Q: What is the target?

A: It is a Sphingomonas protein containing an antitoxin Xre/MbcA/ParS-like toxin-binding domain, and the sequence used may be just one domain. The binder is a 65-residue miniprotein.

Q: The target sequence is: MIYECDAAGAELKAVQAAWRSLAIRWELTWSEKTDLLPQGLEDTSSPPADTEHRMRILVEIGYRLDFADDAELCDWLRCPSALSNFYTPLELMTGGIADLRRFRLLVEQGGAA

The starting binder is: SEAKIIAIMTELTNKYLDNPNKHYTFVQLYFLVGADLDNDYGIDTDDEVLKLLIAAVRKVMAERQ

Predicted complex (target, then binder):
Amino acid sequence: MIYECDAAGAELKAVQAAWRSLAIRWELTWSEKTDLLPQGLEDTSSPPADTEHRMRILVEIGYRLDFADDAELCDWLRCPSALSNFYTPLELMTGGIADLRRFRLLVEQGGAA
Amino acid sequence: SEAKIIAIMTELTNKYLDNPNKHYTFVQLYFLVGADLDNDYGIDTDDEVLKLLIAAVRKVMAERQ
């Protein structure tokens, strides 16, 4: 319970560190990082509001995705049939903030994985 | 009001499921109806509204099966 609030209220440097760890764990390519953070500048001291907001939500999603095997997680993120539709989980997370919040809650409620 | 929002969610979900040419999964309905609430009804879909949406979509799907 406390960890949903931790990402929302955490210091920017801590969020940036968590994002970097997530990007490594998800094996994100440059193109995938760009699609997830379209305004970029995530490593600066003053990222755009959209970049910071998206990082905070993505980090929370990362904490909630409970895969025993990182290879399975990476495959799931890129599998079009993972959510019984034509989009991969990564593609669903490239939508607007409203879509990203919908994805986060779905993961939190155990409905995504 | 909560009851009114649930009624809208139920109506929208049934409308999608009534289309004989499409098959929708729970996740597809959750995203489609969620977007419709924002775009067509101006309903701010915060986490509490989204929890209601999950329950409403699941309930409609269960009732139709």

Where do they meet?

A: The binder's second and third helices lie against a helical stretch of the target that includes Arg102, Phe103, Leu105 and Leu106, and reach a target loop running from Leu83 to Phe86. All structures and outcomes here are computed rather than measured, with each effect drawn from a comparison of predicted interfaces. Each variant is judged against the reference, meaning the best design so far.

Q: Binder Thr25, in a loop, only grazes target Leu83 and Ser84. How does predicted affinity change with Thr25Ser?

A: Predicted affinity rises, and this variant becomes the reference. Ser25 rests against target Ser84 and hydrogen-bonds to its backbone. Serine keeps threonine's hydroxyl without the methyl group, which may let it approach the loop more closely.

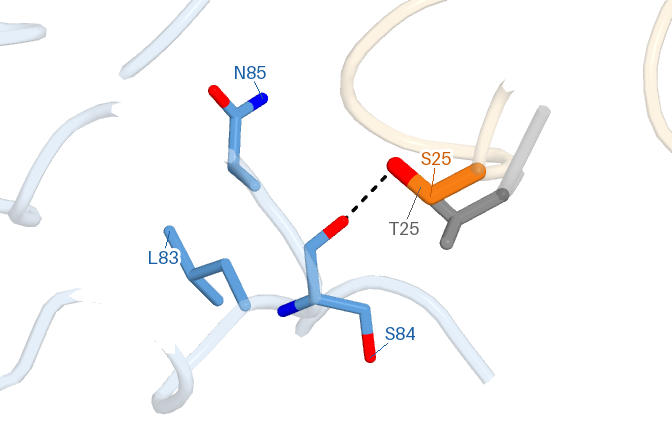
Thr25Ser is shown with the old side chain in gray, the new one in orange, and target Leu83, Ser84 and Asn85 in blue. Each close-up shows one of several predicted models, with close polar atoms joined by dashes; some don't hold up in repeat predictions, and the text doesn't count them.

Q: In the binder's third helix, Ile54 lies against target Leu105 and Gln109. What does Ile54Met do to affinity?

A: It raises predicted affinity, so the swap is carried forward. Met54 keeps both contacts and adds target Leu106, probably because its unbranched, flexible chain reaches farther. Elsewhere, binder Phe31 gains contact with target Phe86, while binder Phe26 eases off Leu106.

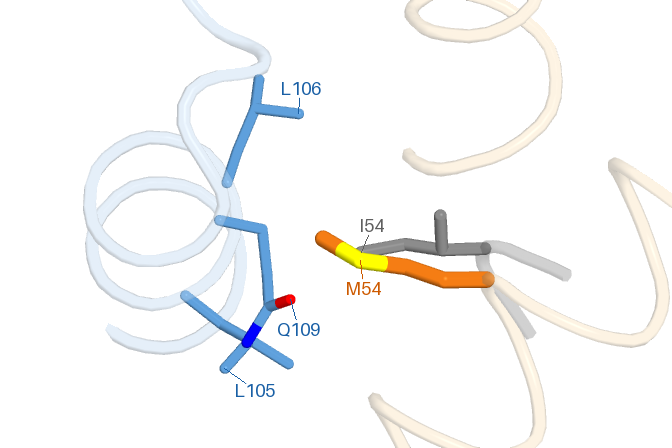
Ile54Met is shown with target Leu105, Leu106 and Gln109.

Q: Phe31, in the binder's second helix, sits among target Phe86, Leu92, Arg102 and Phe103. Would Phe31Trp make the complex more or less stable?

A: Less stable, by prediction, so Phe31 stays. Tryptophan keeps the other partners but trades target Phe86 for Asp99, and a salt bridge appears between binder Asp44 and target Arg101. The larger double ring may fit this pocket less well.

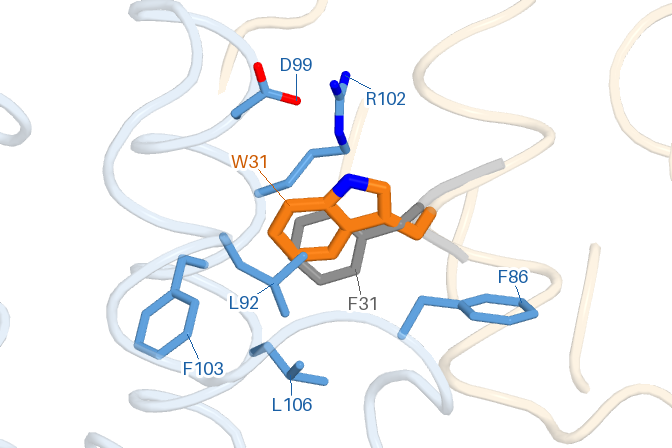
Phe31Trp is shown with target Phe86, Leu92, Asp99, Arg102, Phe103 and Leu106.

Q: Binder Ala35, in the same helix, just brushes target Arg102. If Ala35Tyr were the only difference from the reference, would binding remain the same?

A: No, it is expected to weaken, and the swap is dropped. Tyrosine makes no more of Arg102 than alanine does. Binder Gln28 and Phe31 both leave target Phe86, picking up Ser84 and Asp99 respectively, so the added bulk seems to disturb its neighbors without contributing a firm contact.

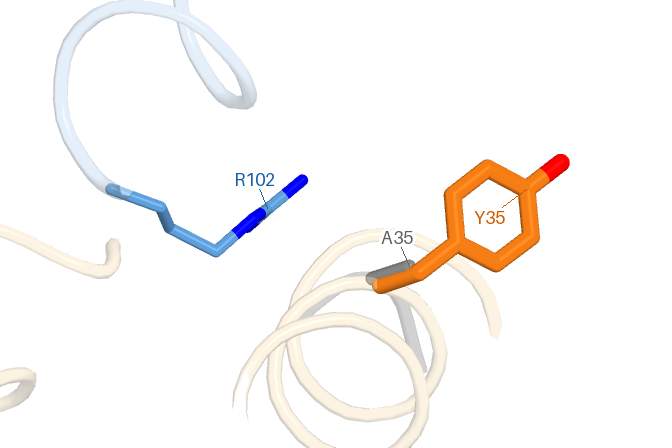
Ala35Tyr is shown beside target Arg102.

Q: Tyr30, also in the binder's second helix, hydrogen-bonds to the backbone of target Arg102 and lies against Arg102 and Leu106. How does the Tyr30Phe variant fare?

A: It fares far worse in the prediction, and the reference stands. The ring still meets Arg102, but the hydrogen bond and the Leu106 contact are gone. Since the swap removes only a hydroxyl, that group probably anchors the ring to the target backbone.

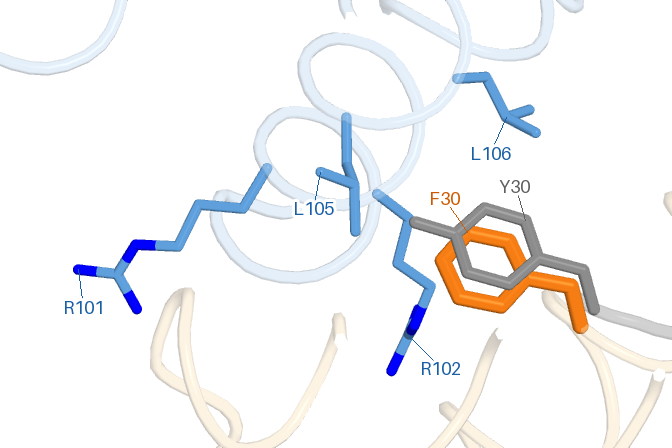
Tyr30Phe is shown with target Arg101, Arg102, Leu105 and Leu106.

Q: Binder Phe31 still touches target Phe86, Leu92, Arg102 and Phe103. What change in predicted affinity follows Phe31Tyr?

A: Predicted affinity falls sharply, so phenylalanine is retained. Tyr31 hydrogen-bonds to the backbones of target Leu92, Asp99 and Phe103, yet no longer nestles against Phe86 or Phe103, and binder Tyr30 loses target Leu106. A buried hydroxyl must shed its water, and the new bonds may not repay both that cost and the lost nonpolar contact.

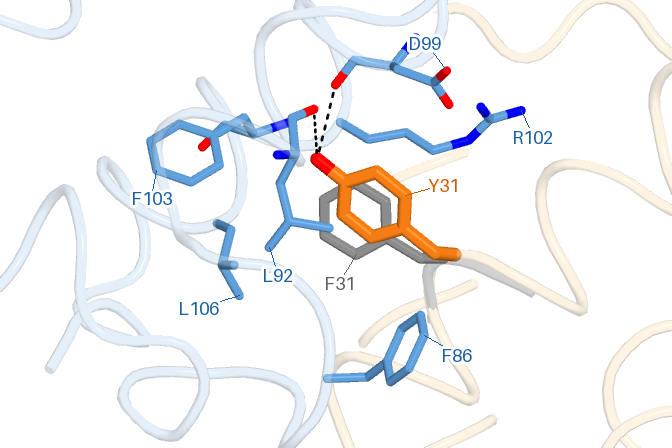
Phe31Tyr is shown among target Phe86, Leu92, Asp99, Arg102, Phe103 and Leu106.

Q: Lys51, in the binder's third helix, leans on target Leu105. What does Lys51Ala do to affinity?

A: It lowers predicted affinity greatly and is not kept. Alanine scarcely reaches Leu105, and among other shifts binder Tyr30 loses target Leu106. Lysine has a long hydrocarbon stem beneath its charge, which likely serves here as a nonpolar cover for the leucine.

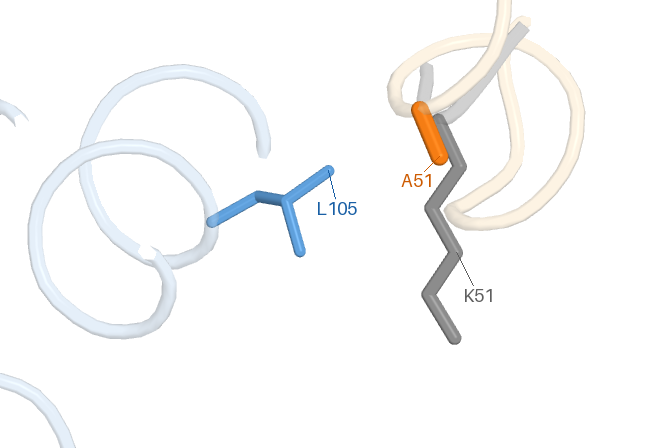
Lys51Ala is shown beside target Leu105.

Q: Gln28, in the binder's second helix, rests on target Phe86. With Gln28Asp, would the complex be more or less stable?

A: Much more stable, as modelled, and this variant becomes the reference. Asp28 touches target Ser84 and Phe86, and hydrogen-bonds to Ser84 and the backbone of Asn85. The binder's loop joins in: the His23 backbone bonds to target Asn85, Tyr24 meets Phe86, and Ser25 bonds to the Leu83 backbone.

The short carboxylate side chain seems to draw the two loops together. That apparently outweighs the losses, which include the salt bridge from binder Asp47 to target Arg104 and the contacts of binder Tyr30 with Leu106 and Phe31 with Phe86.

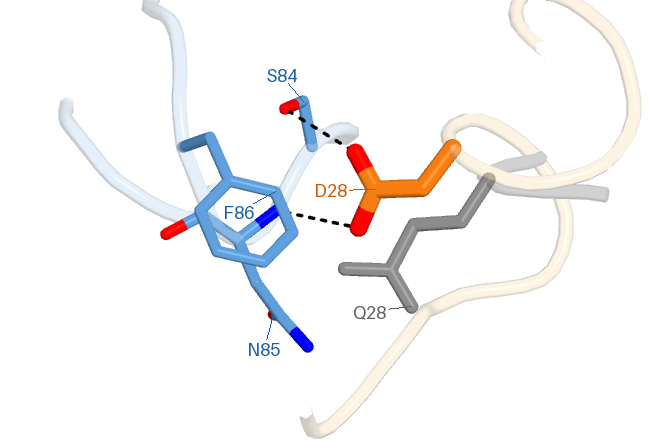
Gln28Asp is shown with target Ser84, Asn85 and Phe86.

Q: Binder Phe31 now sits against target Leu92, Asp99, Arg102 and Phe103. With Phe31Asn as the only difference, would binding remain the same?

A: No, predicted binding drops steeply, and the swap is rejected. Asn31 has no lasting contact with the target, the binder shifts position, and the backbone of binder Gly34 loses its hydrogen bond to target Arg102. A small polar side chain presumably cannot fill the space that seats this helix.

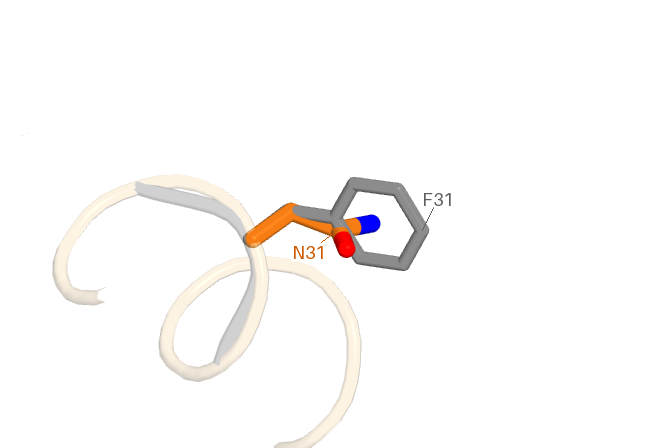
Phe31Asn is shown with the old binder laid onto the new pose and no target residue close enough to draw.

Q: Asp38, in the binder's second helix, forms a salt bridge with target Arg102. How does the Asp38Glu variant compare with the reference?

A: It fares about equally in the prediction, so Asp38 stays. Glutamate loses the bridge and only skims target Ala98 and Arg102. Perhaps the bridge adds little, or a negative charge nearby is enough.

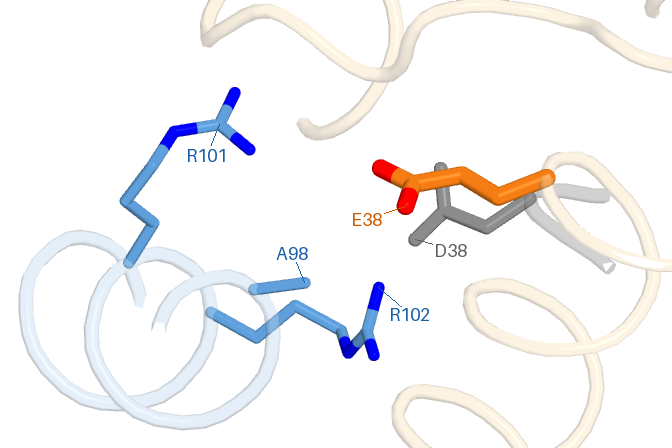
Asp38Glu is shown with target Ala98, Arg101 and Arg102.

Q: Lys22, in the binder's loop, lies against target Phe86. Describe the change in predicted affinity from Lys22Leu.

A: Predicted affinity holds steady, and the reference is unchanged. Leucine meets the same ring, which suggests that either hydrocarbon chain can supply this contact and the charge matters little.

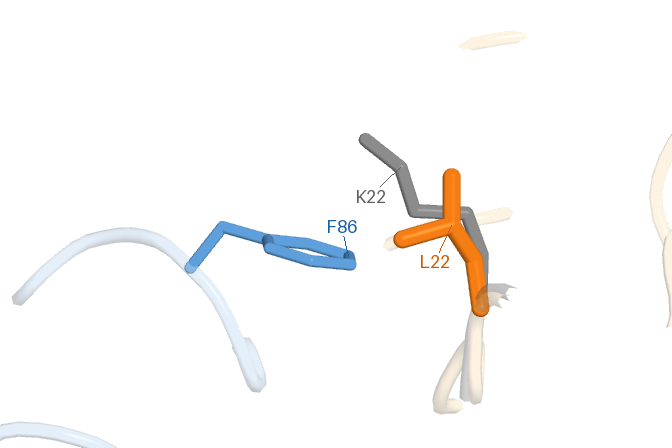
Lys22Leu is shown beside target Phe86.

Q: Val27, in the binder's second helix, touches target Leu83 and Leu106. What does Val27Ser do to affinity?

A: It lowers predicted affinity, so valine remains. Ser27 keeps Leu83 but loses Leu106, although binder Phe31 picks that residue up. Serine is probably too small and polar to bridge the two leucines.

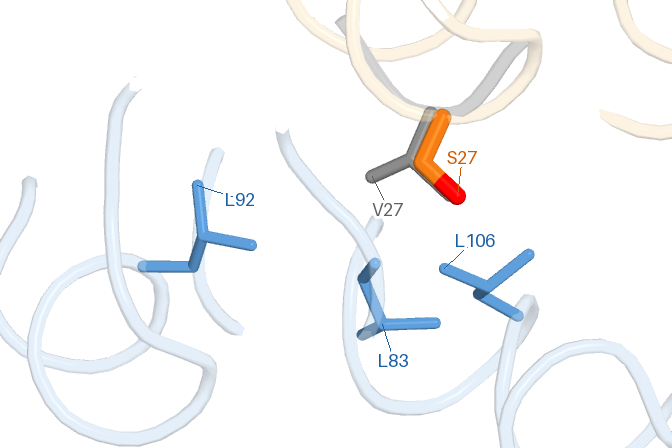
Val27Ser is shown with target Leu83, Leu92 and Leu106.

Q: Binder Asp28 hydrogen-bonds to target Ser84 and Asn85 and touches Phe86. Would Asp28Ile leave the complex more or less stable?

A: Far less stable, by prediction, and aspartate is kept. Isoleucine contacts target Ser84, Phe86 and Tyr87, but its side chain cannot form hydrogen bonds, and binder Ser25 also loses its bond to the Leu83 backbone. Nonpolar contact seems a poor substitute for that polar network.

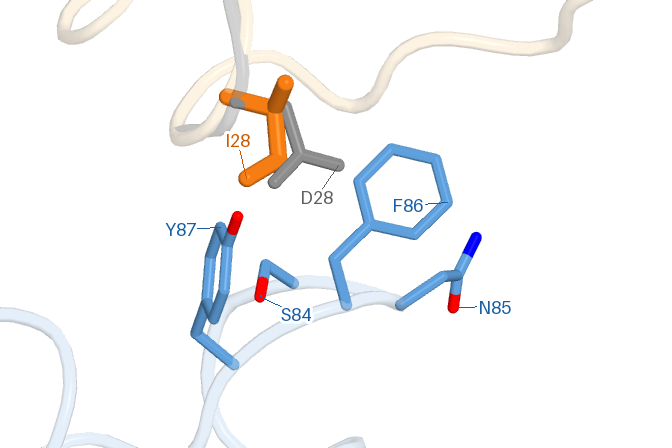
Asp28Ile is shown with target Ser84, Asn85, Phe86 and Tyr87.

Q: Binder Tyr30 lies along target Arg102 and bonds to its backbone. If Tyr30Leu were the sole change, would binding stay the same?

A: No, it is expected to weaken greatly, so Tyr30 stays. Leucine makes no such bond and hardly reaches Arg102. Together with the phenylalanine variant, this suggests that the position needs a hydroxyl held out at the length of the ring.

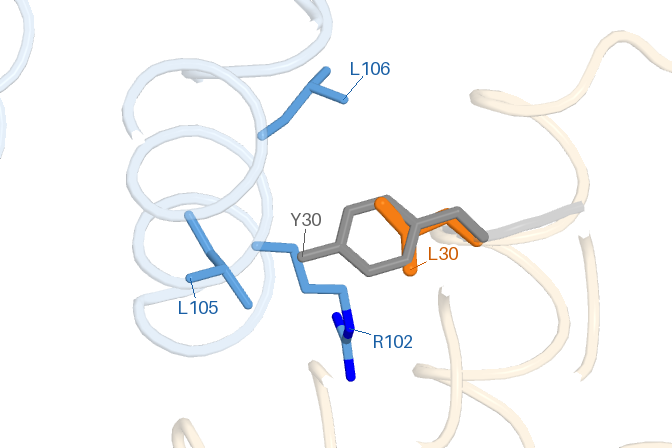
Tyr30Leu is shown with target Arg102, Leu105 and Leu106.

Q: Phe26, in the binder's second helix, has only a glancing contact with target Leu106. How does the Phe26Val variant fare?

A: It fares worse in the prediction and is set aside. Val26 makes no consistent target contact, and binder Met54 loses its hold on target Leu105, Leu106 and Gln109. The ring may work indirectly, by keeping the methionine in place.

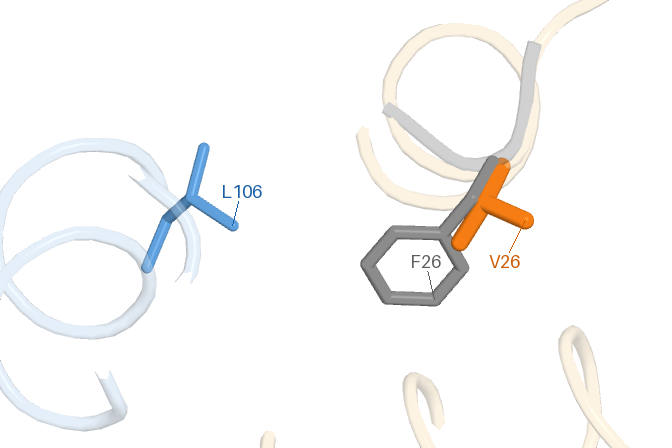
Phe26Val is shown with target Leu106.

Q: Leu50, in the binder's third helix, presses against target Arg102 and Leu105. How does predicted affinity respond to Leu50Phe?

A: Predicted affinity falls a long way, and leucine is retained. The variant cannot be placed reliably on the target, so its contacts offer no explanation. The rigid ring may be too bulky, but that is a guess.

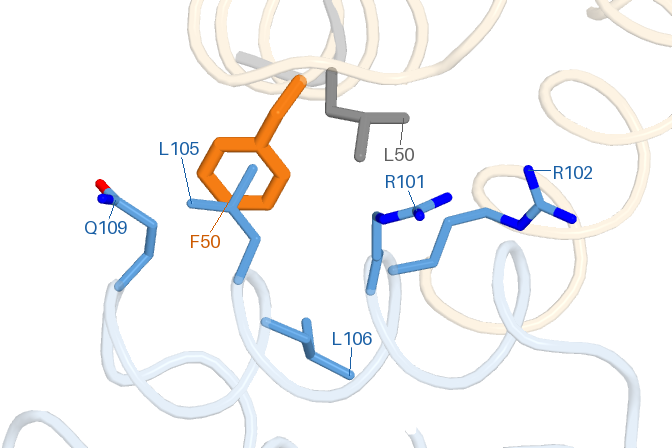
Leu50Phe is shown laid onto the earlier design's pose, with target Arg101, Arg102, Leu105, Leu106 and Gln109.

Q: Which design is best overall?

A: The one carrying Thr25Ser, Ile54Met and Gln28Asp. It is predicted to bind far better than the starting design, and its interface is modelled with confidence.

Its sequence is: SEAKIIAIMTELTNKYLDNPNKHYSFVDLYFLVGADLDNDYGIDTDDEVLKLLMAAVRKVMAERQ

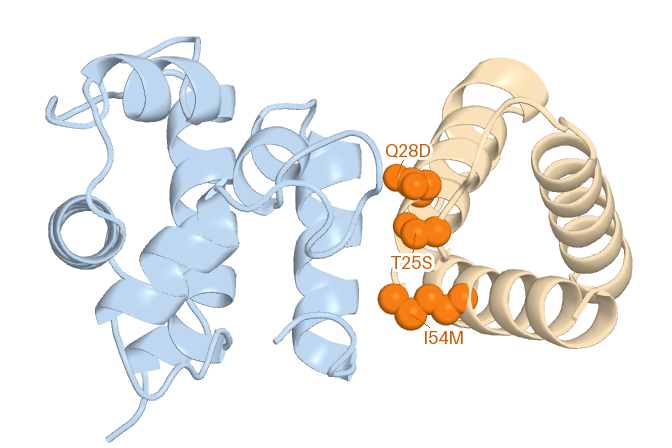
The whole final complex is shown with the target in pale blue, the binder in pale orange, and the side chains of Ser25, Asp28 and Met54 as orange spheres.

Q: What does this target want from a binder?

A: At the target loop from Leu83 to Phe86, the predictions favor short hydrogen-bonding side chains, namely binder Ser25 and especially Asp28. Around target Arg102, they favor two distinct aromatics: Tyr30, whose hydroxyl reaches the backbone, and Phe31, whose plain ring fits beside target Leu92 and Phe103. Over target Leu105 and Leu106, they favor hydrocarbon contact from binder Val27, Leu50, Met54 and the stem of Lys51, with Phe26 as a likely support.

Binder positions 22 and 38 tolerate the one swap tried at each. The predictions disfavor removing the hydroxyl at 30, enlarging or adding polarity at 31, putting a nonpolar residue at 28, shrinking 26, 27 or 51, and introducing bulky rings at 35 or 50.